# Fitting a nanobody to a helix and a strand of tll1737

How do you cover a surface where oily side chains sit among charges of both signs, next to a strand whose backbone needs a hydrogen-bond partner? That is the problem posed by our target, the cyanobacterial UPF0102 protein tll1737.

Here is the target: MRHVGDRGEAVVAAWLQTQQCQILAQNWSCPWGELDIIACDPGGVVLFVEVKTRGSYNWDRDGLDAISPSKQRKLILAAQAFLESQPQWQEHPCRFDVALVRHQRGAYHLHHYLAQAFTLDSIK

And here is our starting nanobody: QVQLVESGGGLVQPGGSLRLSCAASGFTFGTLAETWVRQAPGKGPEWIATIFGDGYTYYADSTKGRFTISRDNAKNTLYLQMTSLKPEDTALYYCARLLLNLLTGLFPYYRGPGTQVTVSS

This is the structural model for those sequences.
């Protein structure tokens, strides 16, 4: 579990850096939630990136690529906790993204990057 | 342009009650989450409670059952009802919100300056 998630997260972090993003933190935790990658894009937007790493077989079995409302709430709680702990980023708007990583035979690659995966309808 | 102002703090005896308010002014659309946080002298910030745009509420274990978060959408005001107050509840209490900017589709973060709560004999 940890090894698979850590390597998927490493692939996404590296990709974000090729997009001129600054990595602010990885595996940032609080008591009720965790943030896989926190980055800042060149425009000053703080990115809270959830990394979903799947073996090729599991893509269809989840049925939905969306993050559940319960998981979204925990990610939002963690994002607020991060911003509370880092006043320098509080003046930056934020965004919640999802990165889909495929794991095949020990190789990890970014399959799809979903910017602005959270909308008001997702929470309402 | 959004401003958050807390009120309702003060000095109260152990076992007492207070109701904190956080009024928002300025242009706002959509609410992702609204949160109460406290900070005691010499300690880091402590998350207390959050109410989400869909109405779900989450509470810290340290205050669960004693504190209630709520909001009044007509007044754009967030509340924290505190009961059975203890000296360890002494802290600066402030609200924080993630709101939607309809022009950018992004979520700016807003935080108030806080209101002091002191629980002492």
């Amino acid at each position: 579990m940890r090894h698979v998630g850590d390597r998927g997260e490493a692939v996404v972090a590296a990709w974000l850096q090729t997009q001129q993003c600054q990595i602010l933190a990885q595996n940032w935790s609080c008591p009720w939630g965790e943030l896989d990658i926190i980055a800042c894009d060149p425009g000053g937007v703080v990115l809270f990136v959830e990394v979903k790493t799947r073996g090729s077989y599991n893509w269809d079995r989840d049925g939905l690529d969306a993050i559940s409302p319960s998981k979204q709430r925990k990610l939002i709680l963690a994002a607020q906790a991060f911003l509370e702990s880092q006043p320098q980023w509080q003046e930056h708007p934020c965004r919640f993204d999802v990165a889909l990583v495929r794991h095949q035979r020990g190789a990890y690659h970014l399959h799809h990057y979903l910017a602005q995966a959270f909308t008001l309808d997702s929470i309402k | 342009q959004v401003q958050l102002v807390e009120s309702g703090g003060g000095l109260v005896q152990p076992g007492g009650s207070l109701r904190l308010s956080c009024a928002a002014s300025g242009f706002t659309f959509g609410t992702l989450a609204e949160t109460w946080v406290r900070q005691a002298p010499g300690k880091g910030p402590e998350w207390i409670a959050t109410i989400f745009g869909d109405g779900y509420t989450y509470y810290a274990d340290s205050t669960k059952g004693r504190f209630t978060i709520s909001r009044d959408n007509a007044k754009n005001t967030l509340y924290l009802q505190m009961t059975s107050l203890k000296p360890e509840d002494t802290a600066l209490y402030y609200c924080a919100r993630l709101l939607l900017n309809l022009l950018t589709g992004l979520f700016p973060y807003y935080r108030g300056p806080g209101t002091q709560v002191t629980v002492s004999s």

Every structure and binding effect here is computed, not measured. Numbering runs sequentially along each chain, with no antibody scheme.

At the outset, the binder's CDR2 loop meets the target's helix at Arg73, Ile76 and Leu77. CDR3 pairs with the target's strand at Cys94 and reaches the helix near Glu84. Each trial mutates the best design so far, which we call the template.

## The rim and the middle of the site

In trial 1, the sequence containing T31S+Y56R is predicted to bind more tightly, and becomes the template. Binder position 31 only grazes target Leu120, before and after. Arg56 lies against target Arg73 as the tyrosine does, but brings two positive charges together, so the contacts don't explain the gain.

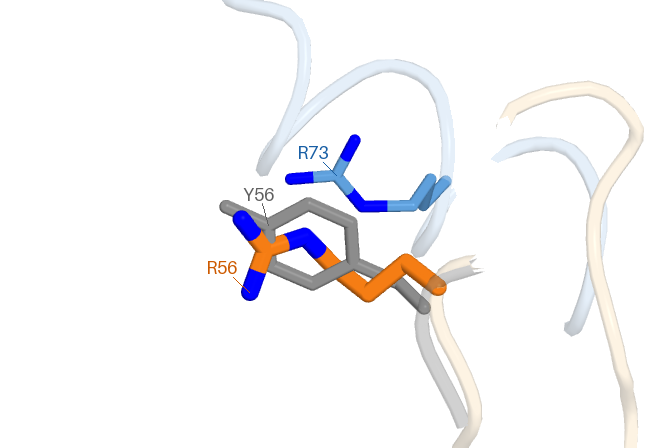
Y56R beside target Arg73, with the old side chain gray, the new one orange and the target blue. Throughout, dashed lines are the polar contacts of just the one model drawn; the description keeps to bonds found in a majority of the models.

For trial 2, G53A+P108R, the model reports improved binding, and we keep both mutations. Binder position 53 has no steady contact either way. In CDR3, where proline just brushes target Pro93, arginine rests on it and hydrogen-bonds to the target's Glu91 backbone. Either that reach or removing a rigid proline could help.

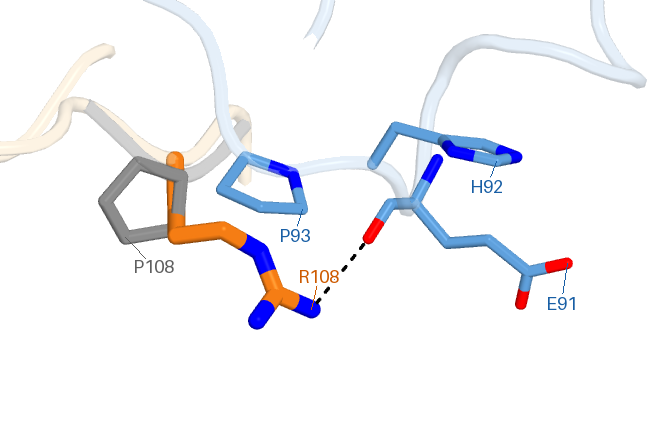
P108R with target Glu91, His92 and Pro93.

Trial 3, L98F+L100E, is flagged as probably neutral for predicted affinity, so the template stays. Binder Phe98 trades leucine's contact with target Phe96 for a broad patch including Ile76, Leu83 and Cys94, while binder Glu100 nearly loses target Leu120. A gain and a loss may cancel.

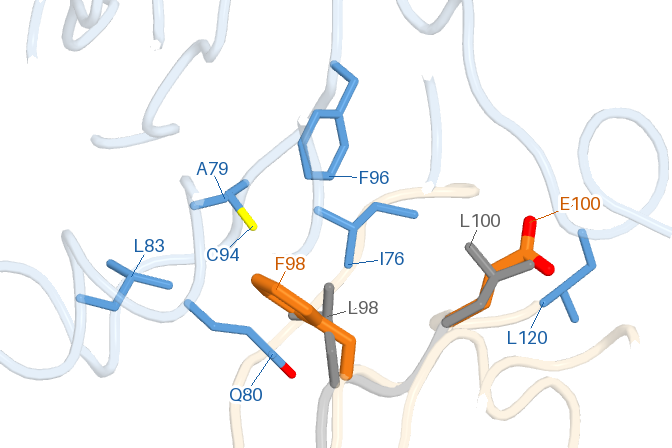
L98F+L100E among target Ile76, Leu83, Cys94, Phe96 and Leu120.

In trial 4, L32Y+F52R yields a looser predicted binder. In CDR1, Tyr32 keeps target Ile123 but gives up Ile76 and Leu120. Binder Arg52 leaves the target's Ile76 and Leu77 and puts positive charge beside Arg73, whose salt bridge to binder Asp54 disappears. Lost hydrophobic cover and repulsion are both plausible causes.

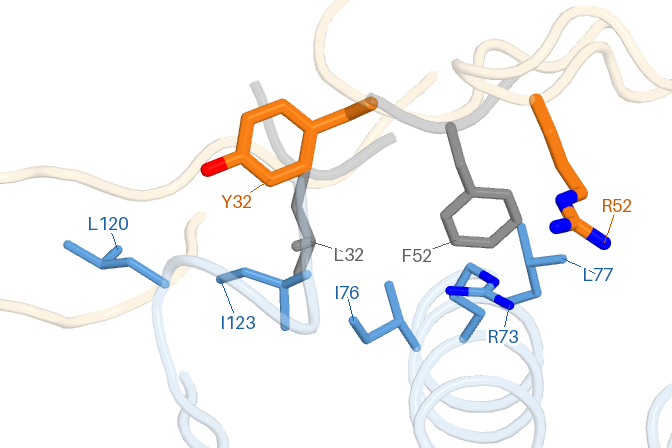
L32Y+F52R with target Arg73, Ile76, Leu77, Leu120 and Ile123.

## CDR3 between strand and helix

In trial 5, the sequence containing F107V+R108T is expected to bind about as tightly as the template, which we retain. Binder Val107 loses target Phe96 but preserves the backbone hydrogen bond to Cys94. Thr108 gives up the bond to target Glu91, suggesting that this bond is dispensable.

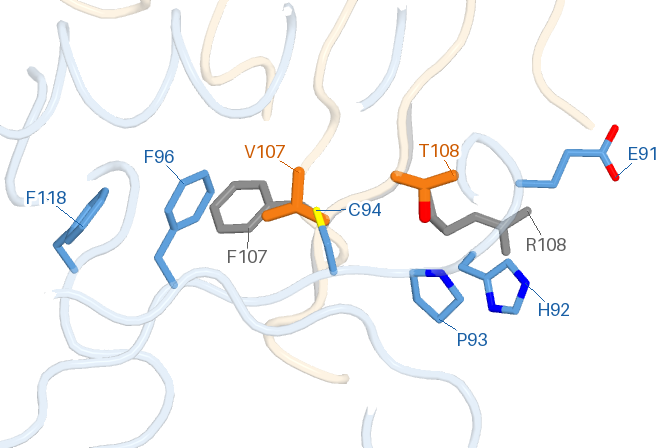
F107V+R108T beside target Glu91, Pro93, Cys94 and Phe96.

The model's answer for trial 6, D54Y+F107W, is essentially unaltered binding, and neither mutation is kept. Binder Tyr54 exchanges the salt bridge with target Arg73 for contact with Lys124. The larger Trp107 holds the strand contacts and reaches target Ile123, perhaps compensating.

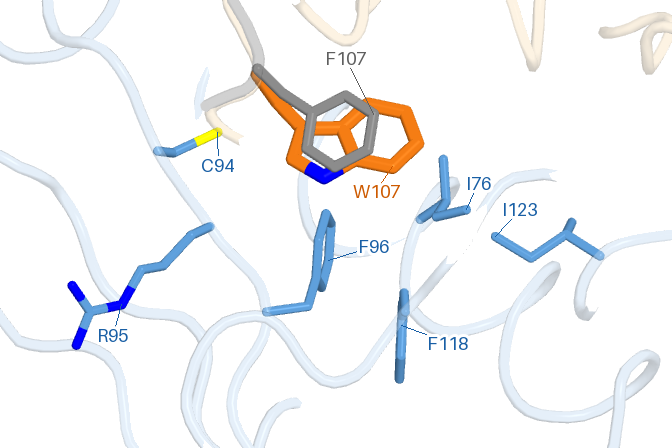
F107W with target Cys94, Phe96 and Ile123.

Trial 7, F52M+Y109K, is flagged for a large predicted loss of affinity. The variant cannot be placed reliably, so we have no new contacts to read. In the template, both replaced rings lie on the target's helix, Phe52 near its Leu77 and Tyr109 near its Leu83, and flexible chains may be poor substitutes.

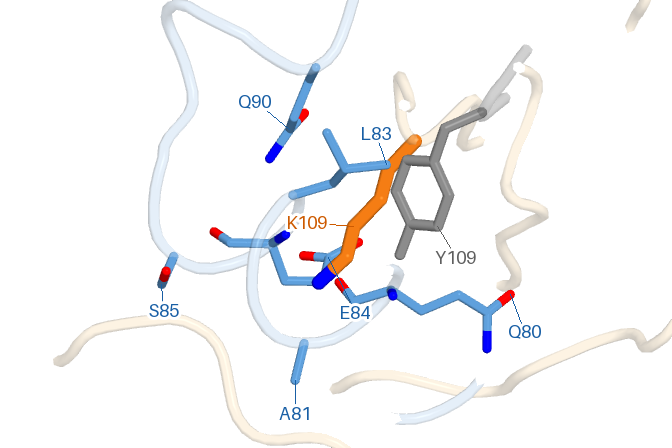
Y109K laid onto the template's pose, near target Gln80, Leu83, Glu84 and Gln90.

In trial 8, S31T+R108P yields a far looser binder in the model. Both mutations restore starting residues: Thr31 has no steady contact, and Pro108 loses the bond to target Glu91 and most contact with Pro93. Threonine at 108 loses much the same without an overall penalty, so proline's constrained backbone is a reasonable suspect.

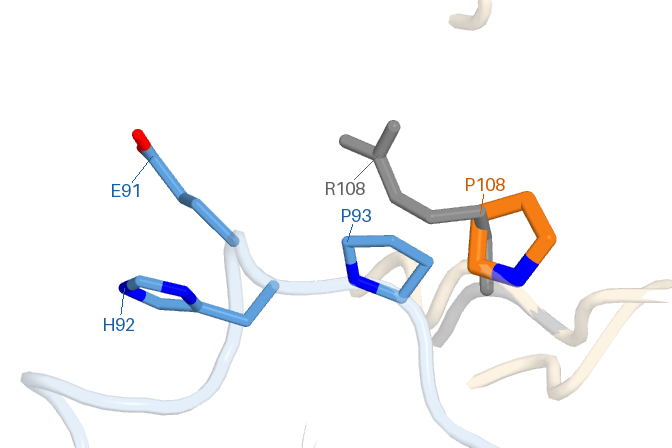
R108P against target Glu91, His92 and Pro93.

The sequence in trial 9, containing A33N+Y109N, is predicted to bind far more loosely. Both asparagines hydrogen-bond to target Gln80, and Asn109 also bonds to target Glu84. But the tyrosine's packing across the target's Gln80, Leu83, Glu84 and Gln90 is gone, and polar bonds apparently cannot replace it.

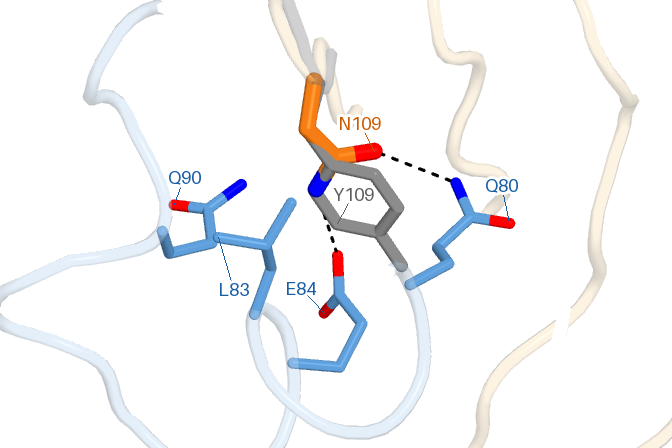
Y109N with target Gln80, Leu83, Glu84 and Gln90.

For trial 10, A33S+F107S, the model returns roughly unchanged binding, and the template stands. Binder Ser33 gains a hydrogen bond to target Gln80. Ser107 sheds the ring's packing on target Cys94 and Phe96 yet keeps the backbone bond, so the main chain may matter more here.

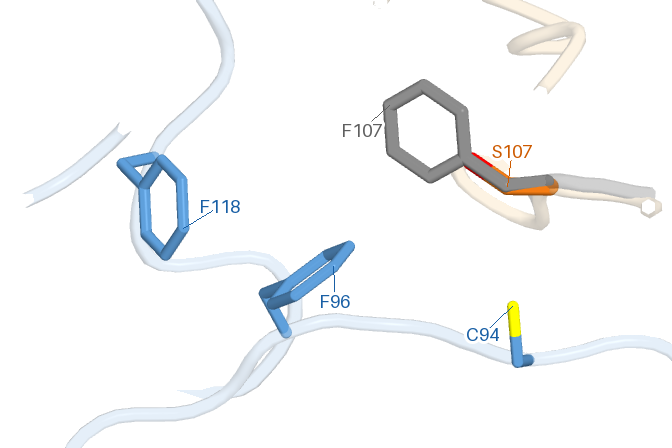
F107S beside target Cys94, Phe96 and Phe118.

The flag on trial 11, L32Y+Y109L, is a predicted drop in affinity. Binder Tyr32 leaves target Ile76 and hydrogen-bonds to the backbone of target Thr119 and Leu120. Leu109 still covers the helix, but misses target Gln90 and cannot bond to Glu84. Either mutation could be responsible.

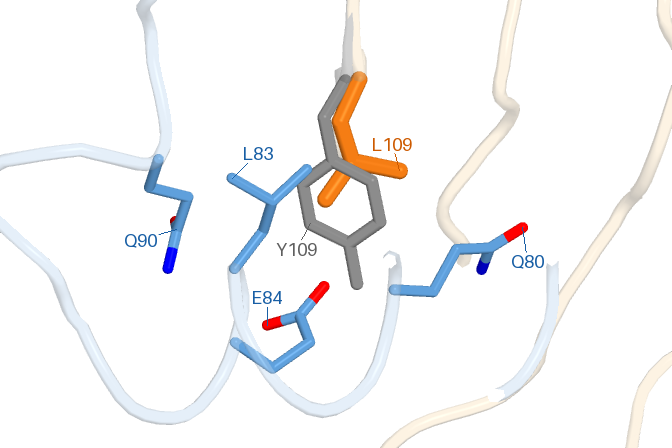
Y109L among target Gln80, Leu83, Glu84 and Gln90.

## CDR2 along the helix

In trial 12, G30E+T50E yields a binder computed to be looser. Binder Glu30 touches target Leu120 more fully than glycine does, and Glu50, like threonine, sits on target Leu77. Both put a carboxylate by a leucine, probably giving up water with no countercharge in return.

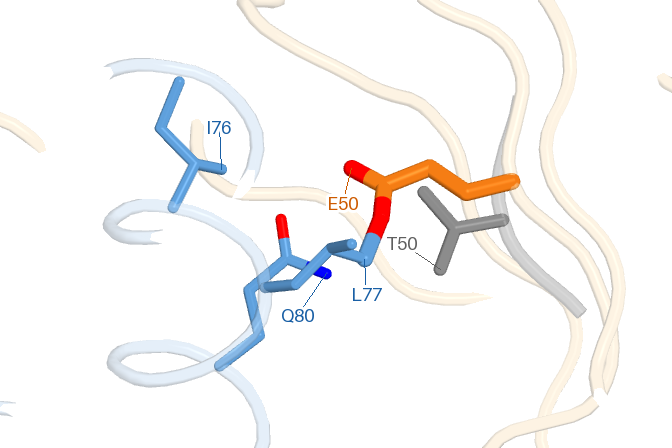
T50E near target Ile76, Leu77 and Gln80.

In trial 13, the sequence containing F52M+Y58F is predicted to bind more loosely. Binder Met52 keeps target Arg73 and Leu77 but loses Ile76, while binder Phe58 slips off Arg73 and Leu77 entirely. The binder's Asp54 salt bridge goes too, suggesting that CDR2 as a whole sits less snugly.

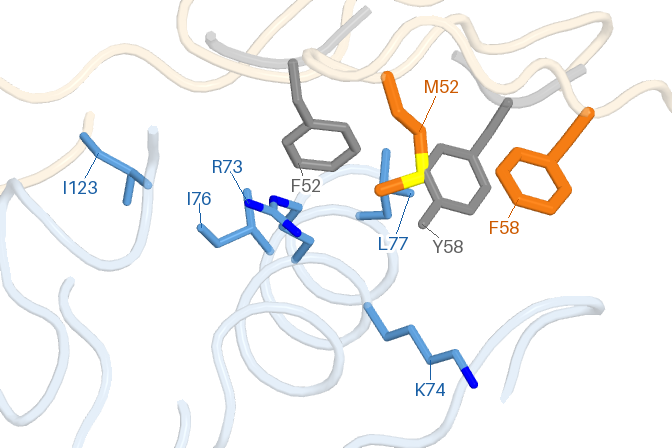
F52M+Y58F with target Arg73, Ile76 and Leu77.

For trial 14, S31T+R56F, the model reports improved binding, and this becomes our template. Binder Thr31 makes no lasting contact. Phe56 stays against target Arg73 without the repulsion, and an aromatic face suits a cation. That is the likelier source of the gain, and Thr31's presence here strengthens our suspicion of proline in trial 8.

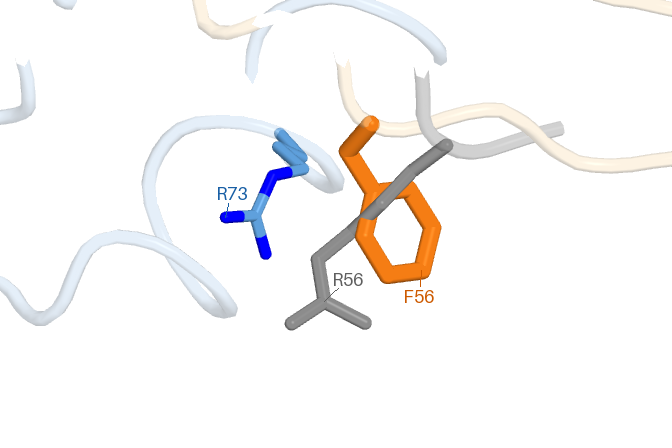
R56F beside target Arg73.

## The CDR3 contacts from strand to helix

Trial 15, R108S+Y109F, is flagged as making little difference to predicted affinity, and is not carried forward. Binder Ser108 drops the bond to target Glu91, while Phe109 covers the same target residues as tyrosine. The ring seems to count for more than its hydroxyl.

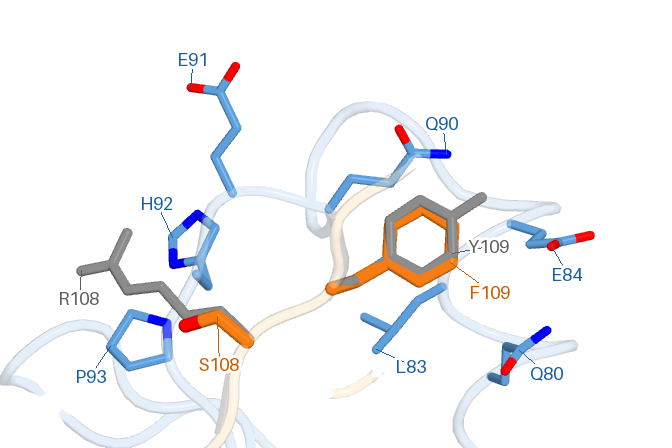
R108S+Y109F with target Leu83, Glu84, Gln90, Glu91 and Pro93.

In trial 16, L32N+F107P yields a far looser predicted binder. Binder Asn32 moves from target Ile76 and Thr119 to Leu120. Pro107 retains a backbone bond to target Cys94 but loses Phe48, Arg95 and Phe96. Since serine is tolerated at 107, backbone strain or the missing binder Leu32 is a better guess than lost ring packing.

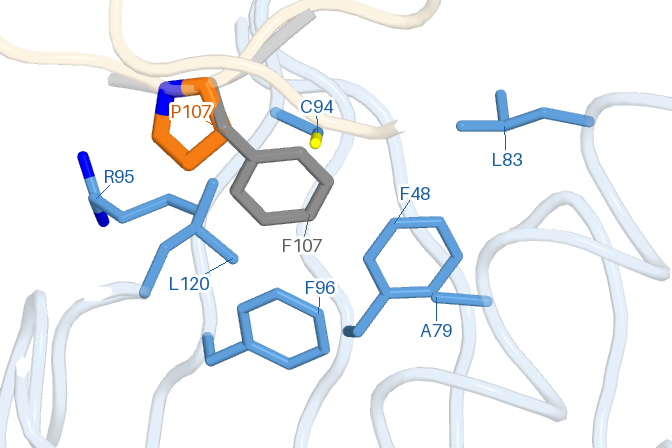
F107P among target Phe48, Cys94, Arg95, Phe96 and Leu120.

In trial 17, the sequence containing L99E+Y109D is expected to bind far more loosely. No trustworthy arrangement of the complex emerges. The template's Leu99 has no steady target contact, but aspartate at 109 removes the ring and would place negative charge near target Glu84, a plausible double cost.

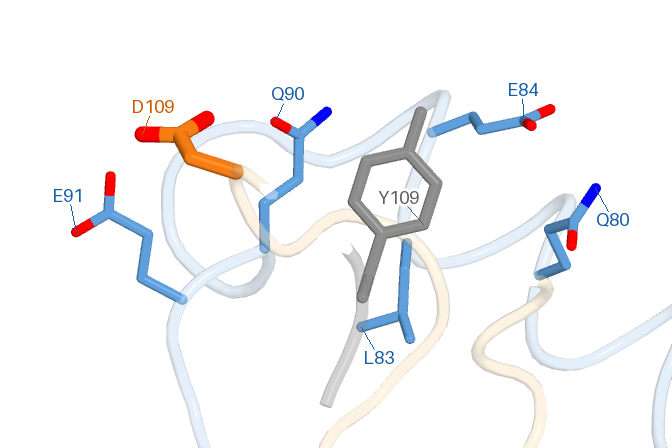
Y109D laid onto the template's pose, near target Gln80, Leu83, Glu84 and Gln90.

## The whole interface

The best design is the template from trial 14, predicted to bind far better than the start. Its net mutations are G53A+Y56F+P108R.

Here is its sequence: QVQLVESGGGLVQPGGSLRLSCAASGFTFGTLAETWVRQAPGKGPEWIATIFADGFTYYADSTKGRFTISRDNAKNTLYLQMTSLKPEDTALYYCARLLLNLLTGLFRYYRGPGTQVTVSS

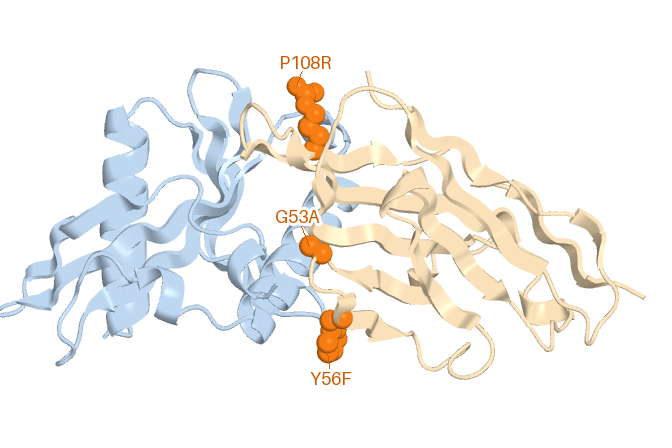
The final complex, with the target pale blue, the binder pale orange and the side chains of G53A+Y56F+P108R as orange spheres.

So what does this target want? Our mutations come in pairs, so lessons about single positions remain inferences. Along the helix, the predictions favor aromatic cover from the binder: Phe52 over target Ile76 and Leu77, Tyr58 on target Leu77, Phe56 beside target Arg73, and tyrosine or phenylalanine at 109 across target Leu83 and Glu84. They also favor keeping binder Leu32 against target Ile76.

At the strand, they favor backbone pairing between binder position 107 and target Cys94, with side chains from serine to tryptophan tolerated. Arginine, threonine and serine all appear acceptable at binder position 108.

The predictions disfavor binders with proline at 107 or 108, with acids pressed against the target's leucines, or with positive charge beside its Arg73. Most consistently, they disfavor designs that give up the ring at binder position 52 or 109, even when new hydrogen bonds form.